Engineer: How does an antibody grip a surface where exposed hydrophobic side chains and prolines lie beside glutamines and charges of both signs? The target is 7,8-dihydroneopterin aldolase from Actinomycetota.

Target: MDEIRLRGLTVTGHHGVFEQEKREGQPFVIDATLGVDTREAARTDHLGDTVDYGALADELAEIVAGPSFDLIETLAERLAETALELAGVQWVEIVVHKPQAPIARQFADVAVKIRRERS

Starting Fv: VH: QVQLQQPGAEVVKPGASVRLSCKASGYTFTKSSTNWVKQRPGQGLEWIGNIYPGVDLTNHNEKFKSKATLTADTSSSTAYMQLSSLTSDDSAVYYCARGQPGDFALDYWGQGTTLTVSS VL: DVQMTQSPASLSVSVGETVTITCRASENIGFLLAWYQQKQGKSPQLLVYAADNLAAGVPSRFSGSGSGTQYSLKINSLQSEDFGSYYCQHAFFSSSTFGSGTKLEIK

Modelled complex:
Amino acid sequence: MDEIRLRGLTVTGHHGVFEQEKREGQPFVIDATLGVDTREAARTDHLGDTVDYGALADELAEIVAGPSFDLIETLAERLAETALELAGVQWVEIVVHKPQAPIARQFADVAVKIRRERS
Amino acid sequence: QVQLQQPGAEVVKPGASVRLSCKASGYTFTKSSTNWVKQRPGQGLEWIGNIYPGVDLTNHNEKFKSKATLTADTSSSTAYMQLSSLTSDDSAVYYCARGQPGDFALDYWGQGTTLTVSS
Amino acid sequence: DVQMTQSPASLSVSVGETVTITCRASENIGFLLAWYQQKQGKSPQLLVYAADNLAAGVPSRFSGSGSGTQYSLKINSLQSEDFGSYYCQHAFFSSSTFGSGTKLEIK
Repeated sequence: MDEIRLRGLTVTGHHGVFEQEKREGQPFVIDATLGVDTREAARTDHLGDTVDYGALADELAEIVAGPSFDLIETLAERLAETALELAGVQWVEIVVHKPQAPIARQFADVAVKIRRERS
Repeated sequence: QVQLQQPGAEVVKPGASVRLSCKASGYTFTKSSTNWVKQRPGQGLEWIGNIYPGVDLTNHNEKFKSKATLTADTSSSTAYMQLSSLTSDDSAVYYCARGQPGDFALDYWGQGTTLTVSS
Repeated sequence: DVQMTQSPASLSVSVGETVTITCRASENIGFLLAWYQQKQGKSPQLLVYAADNLAAGVPSRFSGSGSGTQYSLKINSLQSEDFGSYYCQHAFFSSSTFGSGTKLEIK
């Protein structure tokens, strides 16, 4: 199955358990990979026959900037649910990066990766 | 070795602007924050703000939001702070310092620039 | 905004004594607290990060503790090179506040 990939969507969000996170926010980075069949869109060359990844980017950004969740796992689930509502999307892989997570150790990144399928 | 290099002194007139520099070496400039701290003679430390040059984000102590402008040049690994509308209250030592990911502590400091605002 | 109340403002003690400096945050800041030492005429130096972790090269006579809103820096068996000013700091991605400082003078 073909894939459409949206990589590096960066949005200020307020997700986390610390009061400072909920109030002040920090950057989150979203990767979304969509399982689709691109052959019909390629054959017709019609915008209406492909997944609107521009609209998807806007919707995902709105969720990341929206109400706070304590866990990035919860955020990832909501992003996946939204992506699966798009016509033609058979599965989605969501990665939520939280590179500035408050952690008492040194690290390069913290991320949650999930895969969800249309049943 | 991690170093943050600052000019030793600057003398400027009231009402002018000045741009203070902080050249980083010995680490990946774009993977850390650069923070600015003010210390008036015989006084404590005041956090002015920071910049995350890898994502081009800045944050300010609200007290300094209209006074200080923070920028960075990633090609030269140099952070800058411009101070505007200078008064005698701006006479101080200004430090730059690197922030650690995760705990946000300032683990390496420049030597400081002594700014004198004098007619 | 997090406010930091540091005490005492100054302290005069003898070599070999034990010193405790405290900071109170206006809200729960978890481990987001650091301690710095500044000797006269020098840049500050990191002593403790994440509330209770000693920075590299810091002698074991220094220790940090606390959680929530109350934090302490303890210096056991004070040495003559320990005089100077000490600051606590709360820091997060987009904000930071230093305590007012404690001047430690050796008798």

Analyst: It has to cover the nonpolar patches while giving nearby polar groups partners. All structures and binding outcomes here are computed, not measured. H: and L: mark the antibody's heavy and light chains, each numbered sequentially; target residues have no prefix.

Engineer: What does H:P101F+L:A50M do?

Analyst: The calculation strongly disfavors it and finds no reliable binding arrangement. L:A50 in CDR-L2 rests against A104, while H:P101 in CDR-H3 grazes R105 and F107. Either larger side chain may crowd this loop.

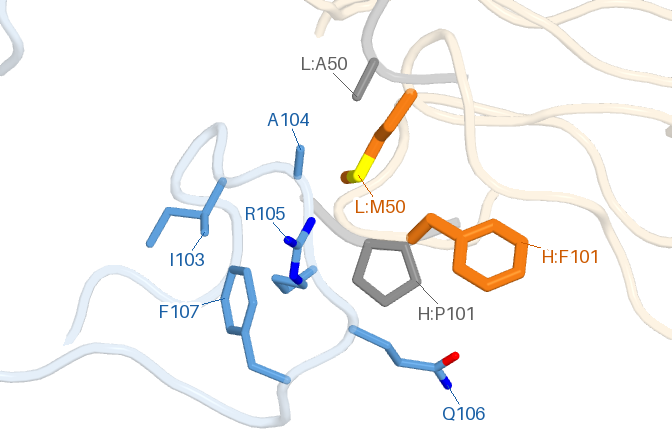
H:P101F+L:A50M near A104, R105 and F107, with old side chains gray, new ones orange and target residues blue. Each close-up shows one of several predicted models, with close polar atoms joined by dashes; the description keeps to bonds found in a majority of the models.

Engineer: And L:F93K+L:S95A, in CDR-L3?

Analyst: It scores far below the start, with no dependable placement. L:F93 covers Q26, P27 and Q100, and L:S95 hydrogen-bonds to E24. Losing the ring, the hydroxyl or both could be responsible.

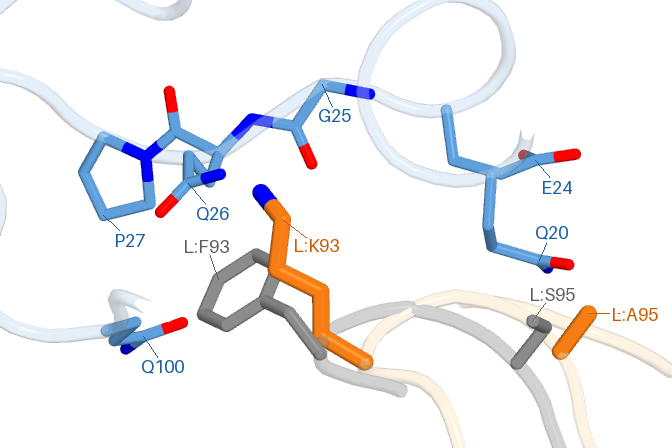
L:F93K+L:S95A near E24, Q26, P27 and Q100.

Engineer: How does H:D103P+L:N53K fare?

Analyst: It is predicted to bind better and becomes the baseline. The aspartate only brushes I103; proline lightly follows I103 through Q106 and may stiffen CDR-H3. Lysine trades a hydrogen bond to R105 for packing against A104 and R105, despite the like charge. Neither substitution can be credited alone.

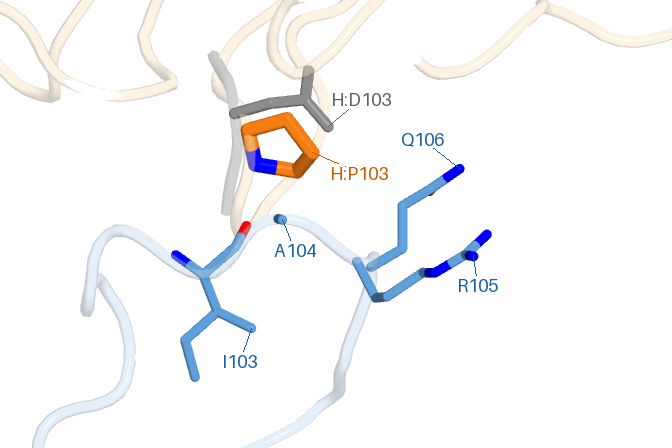
H:D103P beside I103, A104, R105 and Q106.

Engineer: What about L:A50I+L:S94D?

Analyst: This variant falls far below the baseline, and its position is uncertain. Branched isoleucine may not fit against A104, and aspartate puts a negative charge where serine hydrogen-bonds to the acidic E24.

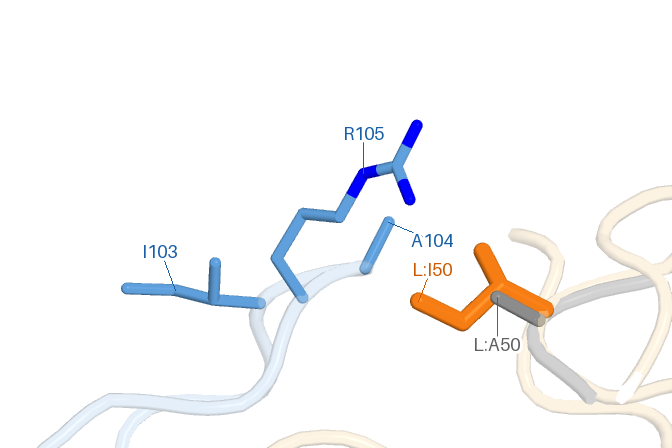
L:A50I near I103, A104 and R105, laid onto the earlier design's pose.

Engineer: L:G30N, in CDR-L1?

Analyst: It is strongly disfavored, with no trustworthy complex. The glycine only skims F18, so the contacts don't explain the drop.

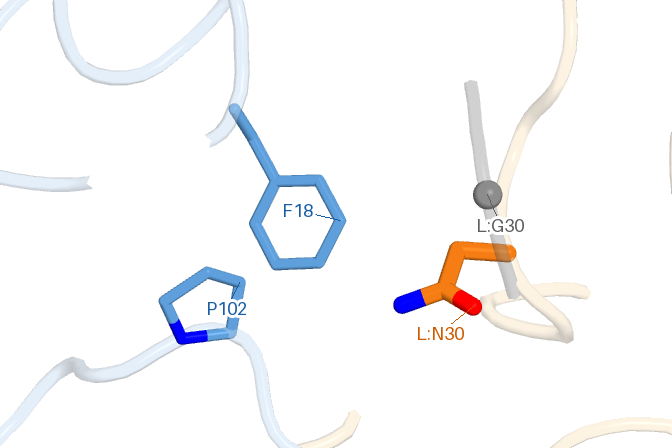
L:G30N near F18 and P102.

Engineer: What comes of H:Q100S+L:F92Y?

Analyst: Predicted binding diminishes sharply, and the docking is unresolved. Serine may be too short to reach Q106 as H:Q100 does. L:F92 nestles among Q20, E21, E24 and P102, where an added hydroxyl may lack room.

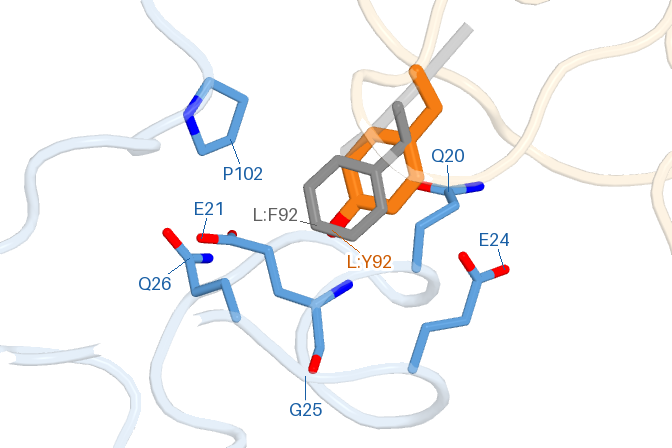
L:F92Y near Q20, E21, E24 and P102, laid onto the earlier design's pose.

Engineer: And H:L57V+H:F104I?

Analyst: That scores below the baseline. Valine gives up a faint CDR-H2 contact with P27, and isoleucine loses the ring's packing against P102. The backbone hydrogen bond from H:G102 to I103 also goes, as does L:F92's contact with P102, suggesting a looser fit around that loop.

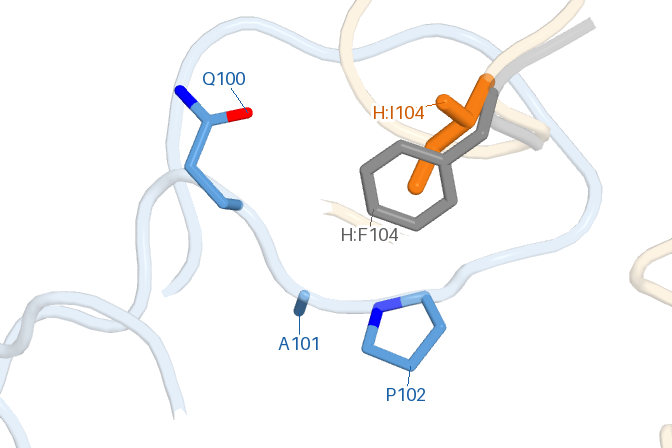
H:F104I near Q100, A101 and P102.

Engineer: How about L:L32H+L:H90L?

Analyst: It is predicted to bind much worse, without a settled orientation. L:L32 lies against the nonpolar F18 and P102, and L:H90 against the polar Q20. The exchange plausibly mismatches both surfaces.

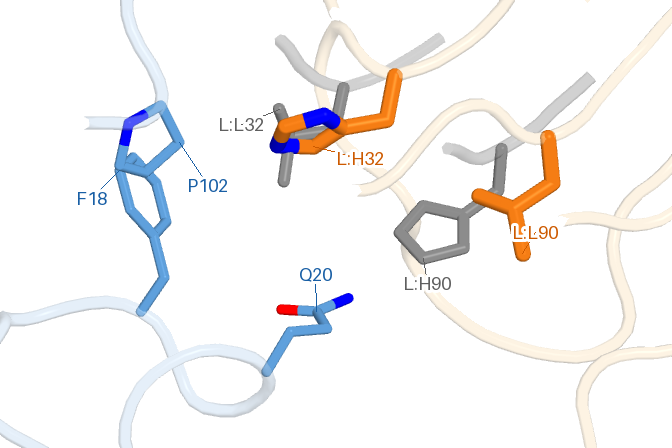
L:L32H+L:H90L near F18, Q20 and P102.

Engineer: What happens with L:F92S+L:F93N?

Analyst: The calculation heavily disfavors it and cannot place the antibody reliably. Together these rings cover Q20, E21, E24, Q26, P27, Q100 and P102. Small polar side chains probably cannot fill that area.

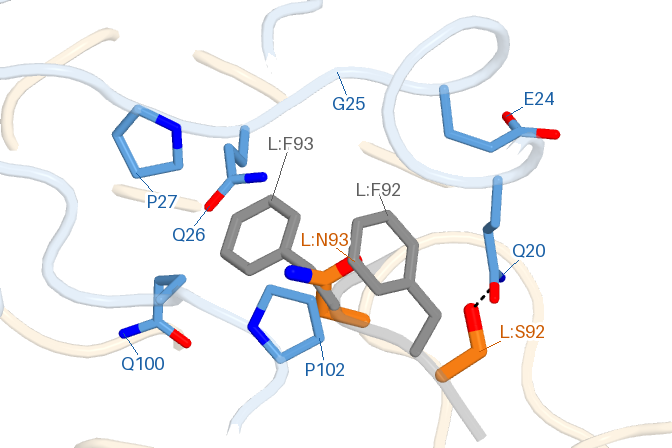
L:F92S+L:F93N near Q20, E24, P27 and P102.

Engineer: And H:F104W+L:F31W?

Analyst: It scores far lower, with no credible arrangement. H:F104 meets P102, and L:F31 fits against F18, P102, I103 and A104. Tryptophan keeps the aromatic character but may be too bulky at either position.

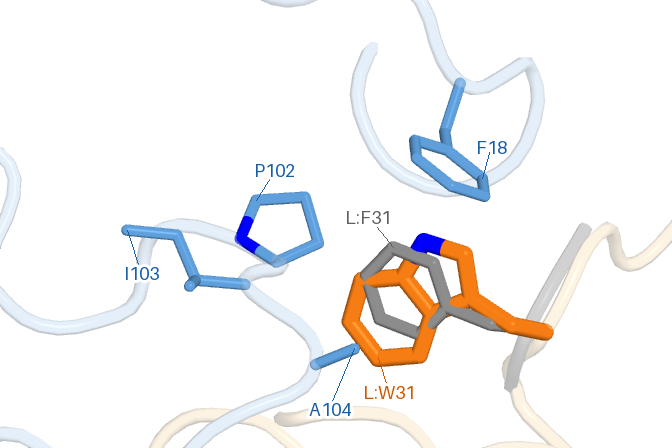
L:F31W near F18, P102, I103 and A104.

Engineer: What does H:V55F do, in CDR-H2?

Analyst: It is predicted to boost binding and is carried forward. Valine makes no lasting contact, whereas phenylalanine reaches P27, P99 and Q100. Proline rings offer good surfaces for an aromatic face, which likely explains the gain.

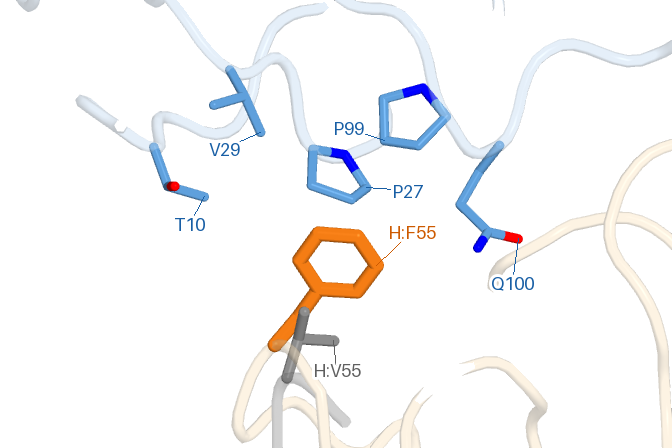
H:V55F near P27, P99 and Q100.

Engineer: How does H:F104N+L:E27K compare?

Analyst: It lands far below the new baseline. Asparagine scarcely reaches P102, where the ring covers both Q100 and P102. In CDR-L1, L:E27 has a salt bridge with R23 and a hydrogen bond to Q20; lysine loses both and sets a positive charge beside the arginine.

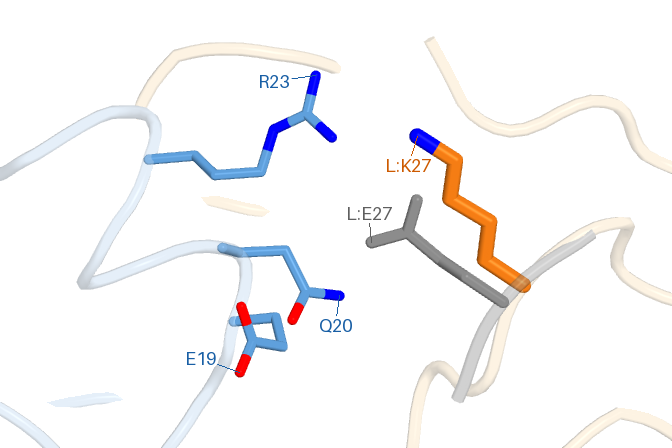
L:E27K near Q20 and R23.

Engineer: What about L:G30N on this baseline?

Analyst: It scores about level and is not kept. Asparagine now lies against F18, and Q20 switches hydrogen-bond partners from L:E27 and L:N28 to L:H90 and L:S95. The H:G102 bond to I103 is lost, so gains and losses may cancel. The contacts don't show why it is tolerated only after H:V55F.

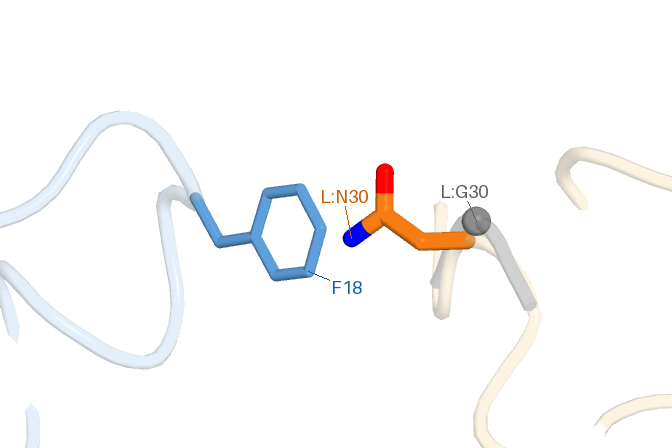
L:G30N beside F18.

Engineer: And L:F31Y+L:Y49F?

Analyst: The pair is strongly disfavored, leaving the binding geometry in doubt. One adds a hydroxyl in the nonpolar patch of F18, P102, I103 and A104. The other removes a framework hydroxyl at the edge of A104 and R105. Either could be costly.

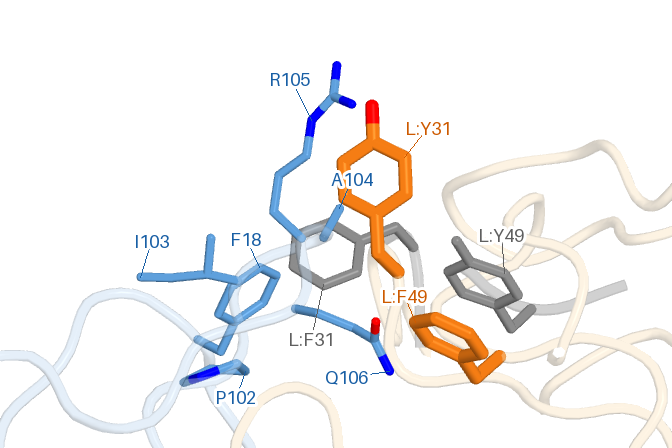
L:F31Y+L:Y49F near F18, P102, A104 and R105.

Engineer: What of L:G30N+L:L32F?

Analyst: This is predicted to bind better and becomes the baseline. Asparagine again meets F18, while phenylalanine keeps leucine's contacts with F18 and P102 and adds I103. Since L:G30N alone is neutral on the same baseline, L:L32F appears to supply the gain, perhaps by filling the patch more fully.

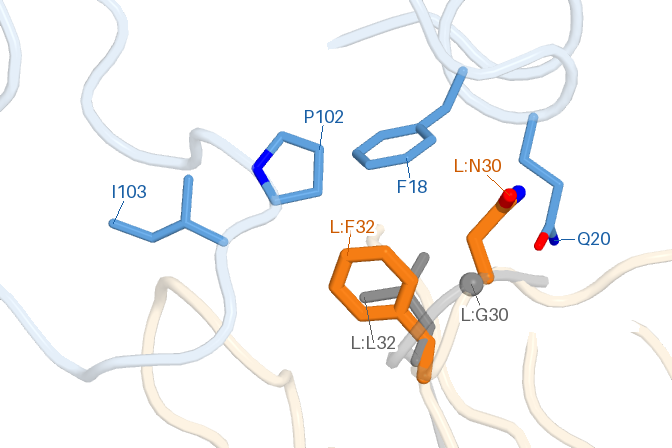
L:G30N+L:L32F near F18, P102 and I103.

Engineer: How does H:F55L+H:D107H do?

Analyst: It is predicted to diminish binding. The ring by now spans T10, P27 and P99, but leucine holds only P27. Histidine packs against and hydrogen-bonds to Q106, which aspartate only grazes, yet that apparently does not make up for the lost coverage.

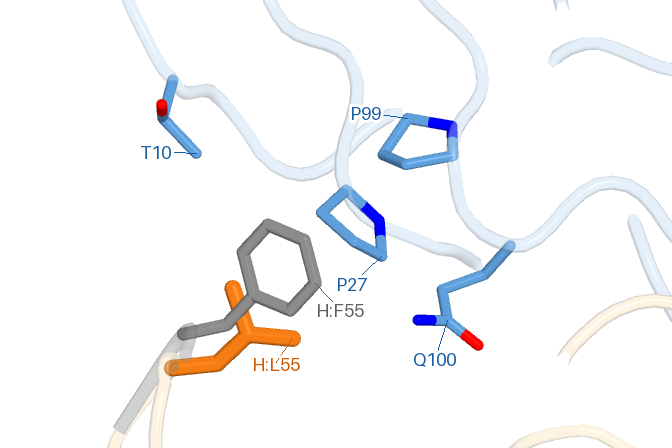
H:F55L near T10, P27 and P99.

Engineer: And H:S32F+H:F104Y?

Analyst: The calculation favors it, and both substitutions stay. In CDR-H1, serine has no steady contact, while phenylalanine reaches Q106. Tyrosine preserves the packing against P102 and adds a hydrogen bond to the backbone of Q100. Either or both may help.

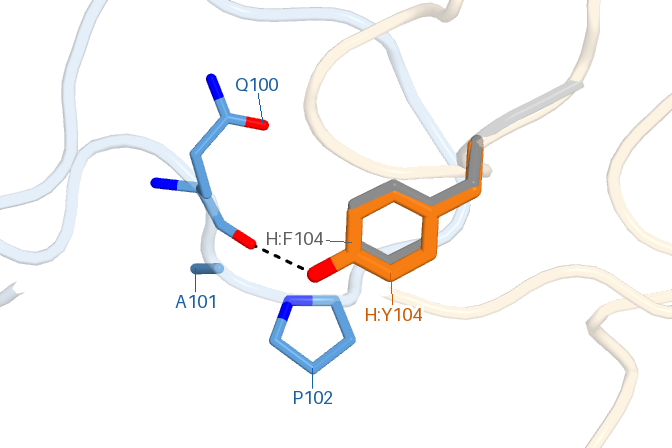
H:F104Y near Q100, A101 and P102.

Engineer: Which design comes out best overall?

Analyst: That last variant, which carries H:S32F+H:V55F+H:D103P+H:F104Y+L:G30N+L:L32F+L:N53K. It scores far above the start, and its interface is predicted with confidence.

Final Fv: VH: QVQLQQPGAEVVKPGASVRLSCKASGYTFTKFSTNWVKQRPGQGLEWIGNIYPGFDLTNHNEKFKSKATLTADTSSSTAYMQLSSLTSDDSAVYYCARGQPGPYALDYWGQGTTLTVSS VL: DVQMTQSPASLSVSVGETVTITCRASENINFFLAWYQQKQGKSPQLLVYAADKLAAGVPSRFSGSGSGTQYSLKINSLQSEDFGSYYCQHAFFSSSTFGSGTKLEIK

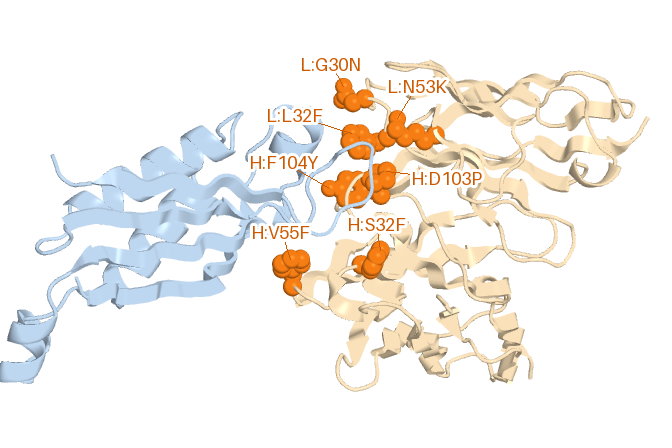
The final complex, with the target pale blue, the binder pale orange and side chains differing from the start as orange spheres.

Engineer: So what does this target want from a binder?

Analyst: The predictions favor closely fitted aromatic rings over its nonpolar surfaces. That means phenylalanine at L:31 and L:32 around F18, at L:92 and L:93 across the stretch from Q20 to P27, and at H:55 over P27 and P99, with tyrosine or phenylalanine at H:104 against P102. The best design also sets H:F32 against Q106 and H:P103 along A104 and R105.

Around those rings, they favor matched polar partners: L:E27 for R23, L:H90 for Q20, the serines L:S94 and L:S95 for E24, H:Q100 for Q106, and the H:G102 backbone for I103.

They argue against replacing the rings with smaller or polar side chains, enlarging L:A50, L:F31 or L:F92, and putting like charges beside R23 or E24, although L:K53 is tolerated near R105. Most of these warnings come from paired substitutions, so the blame on any single position remains an inference.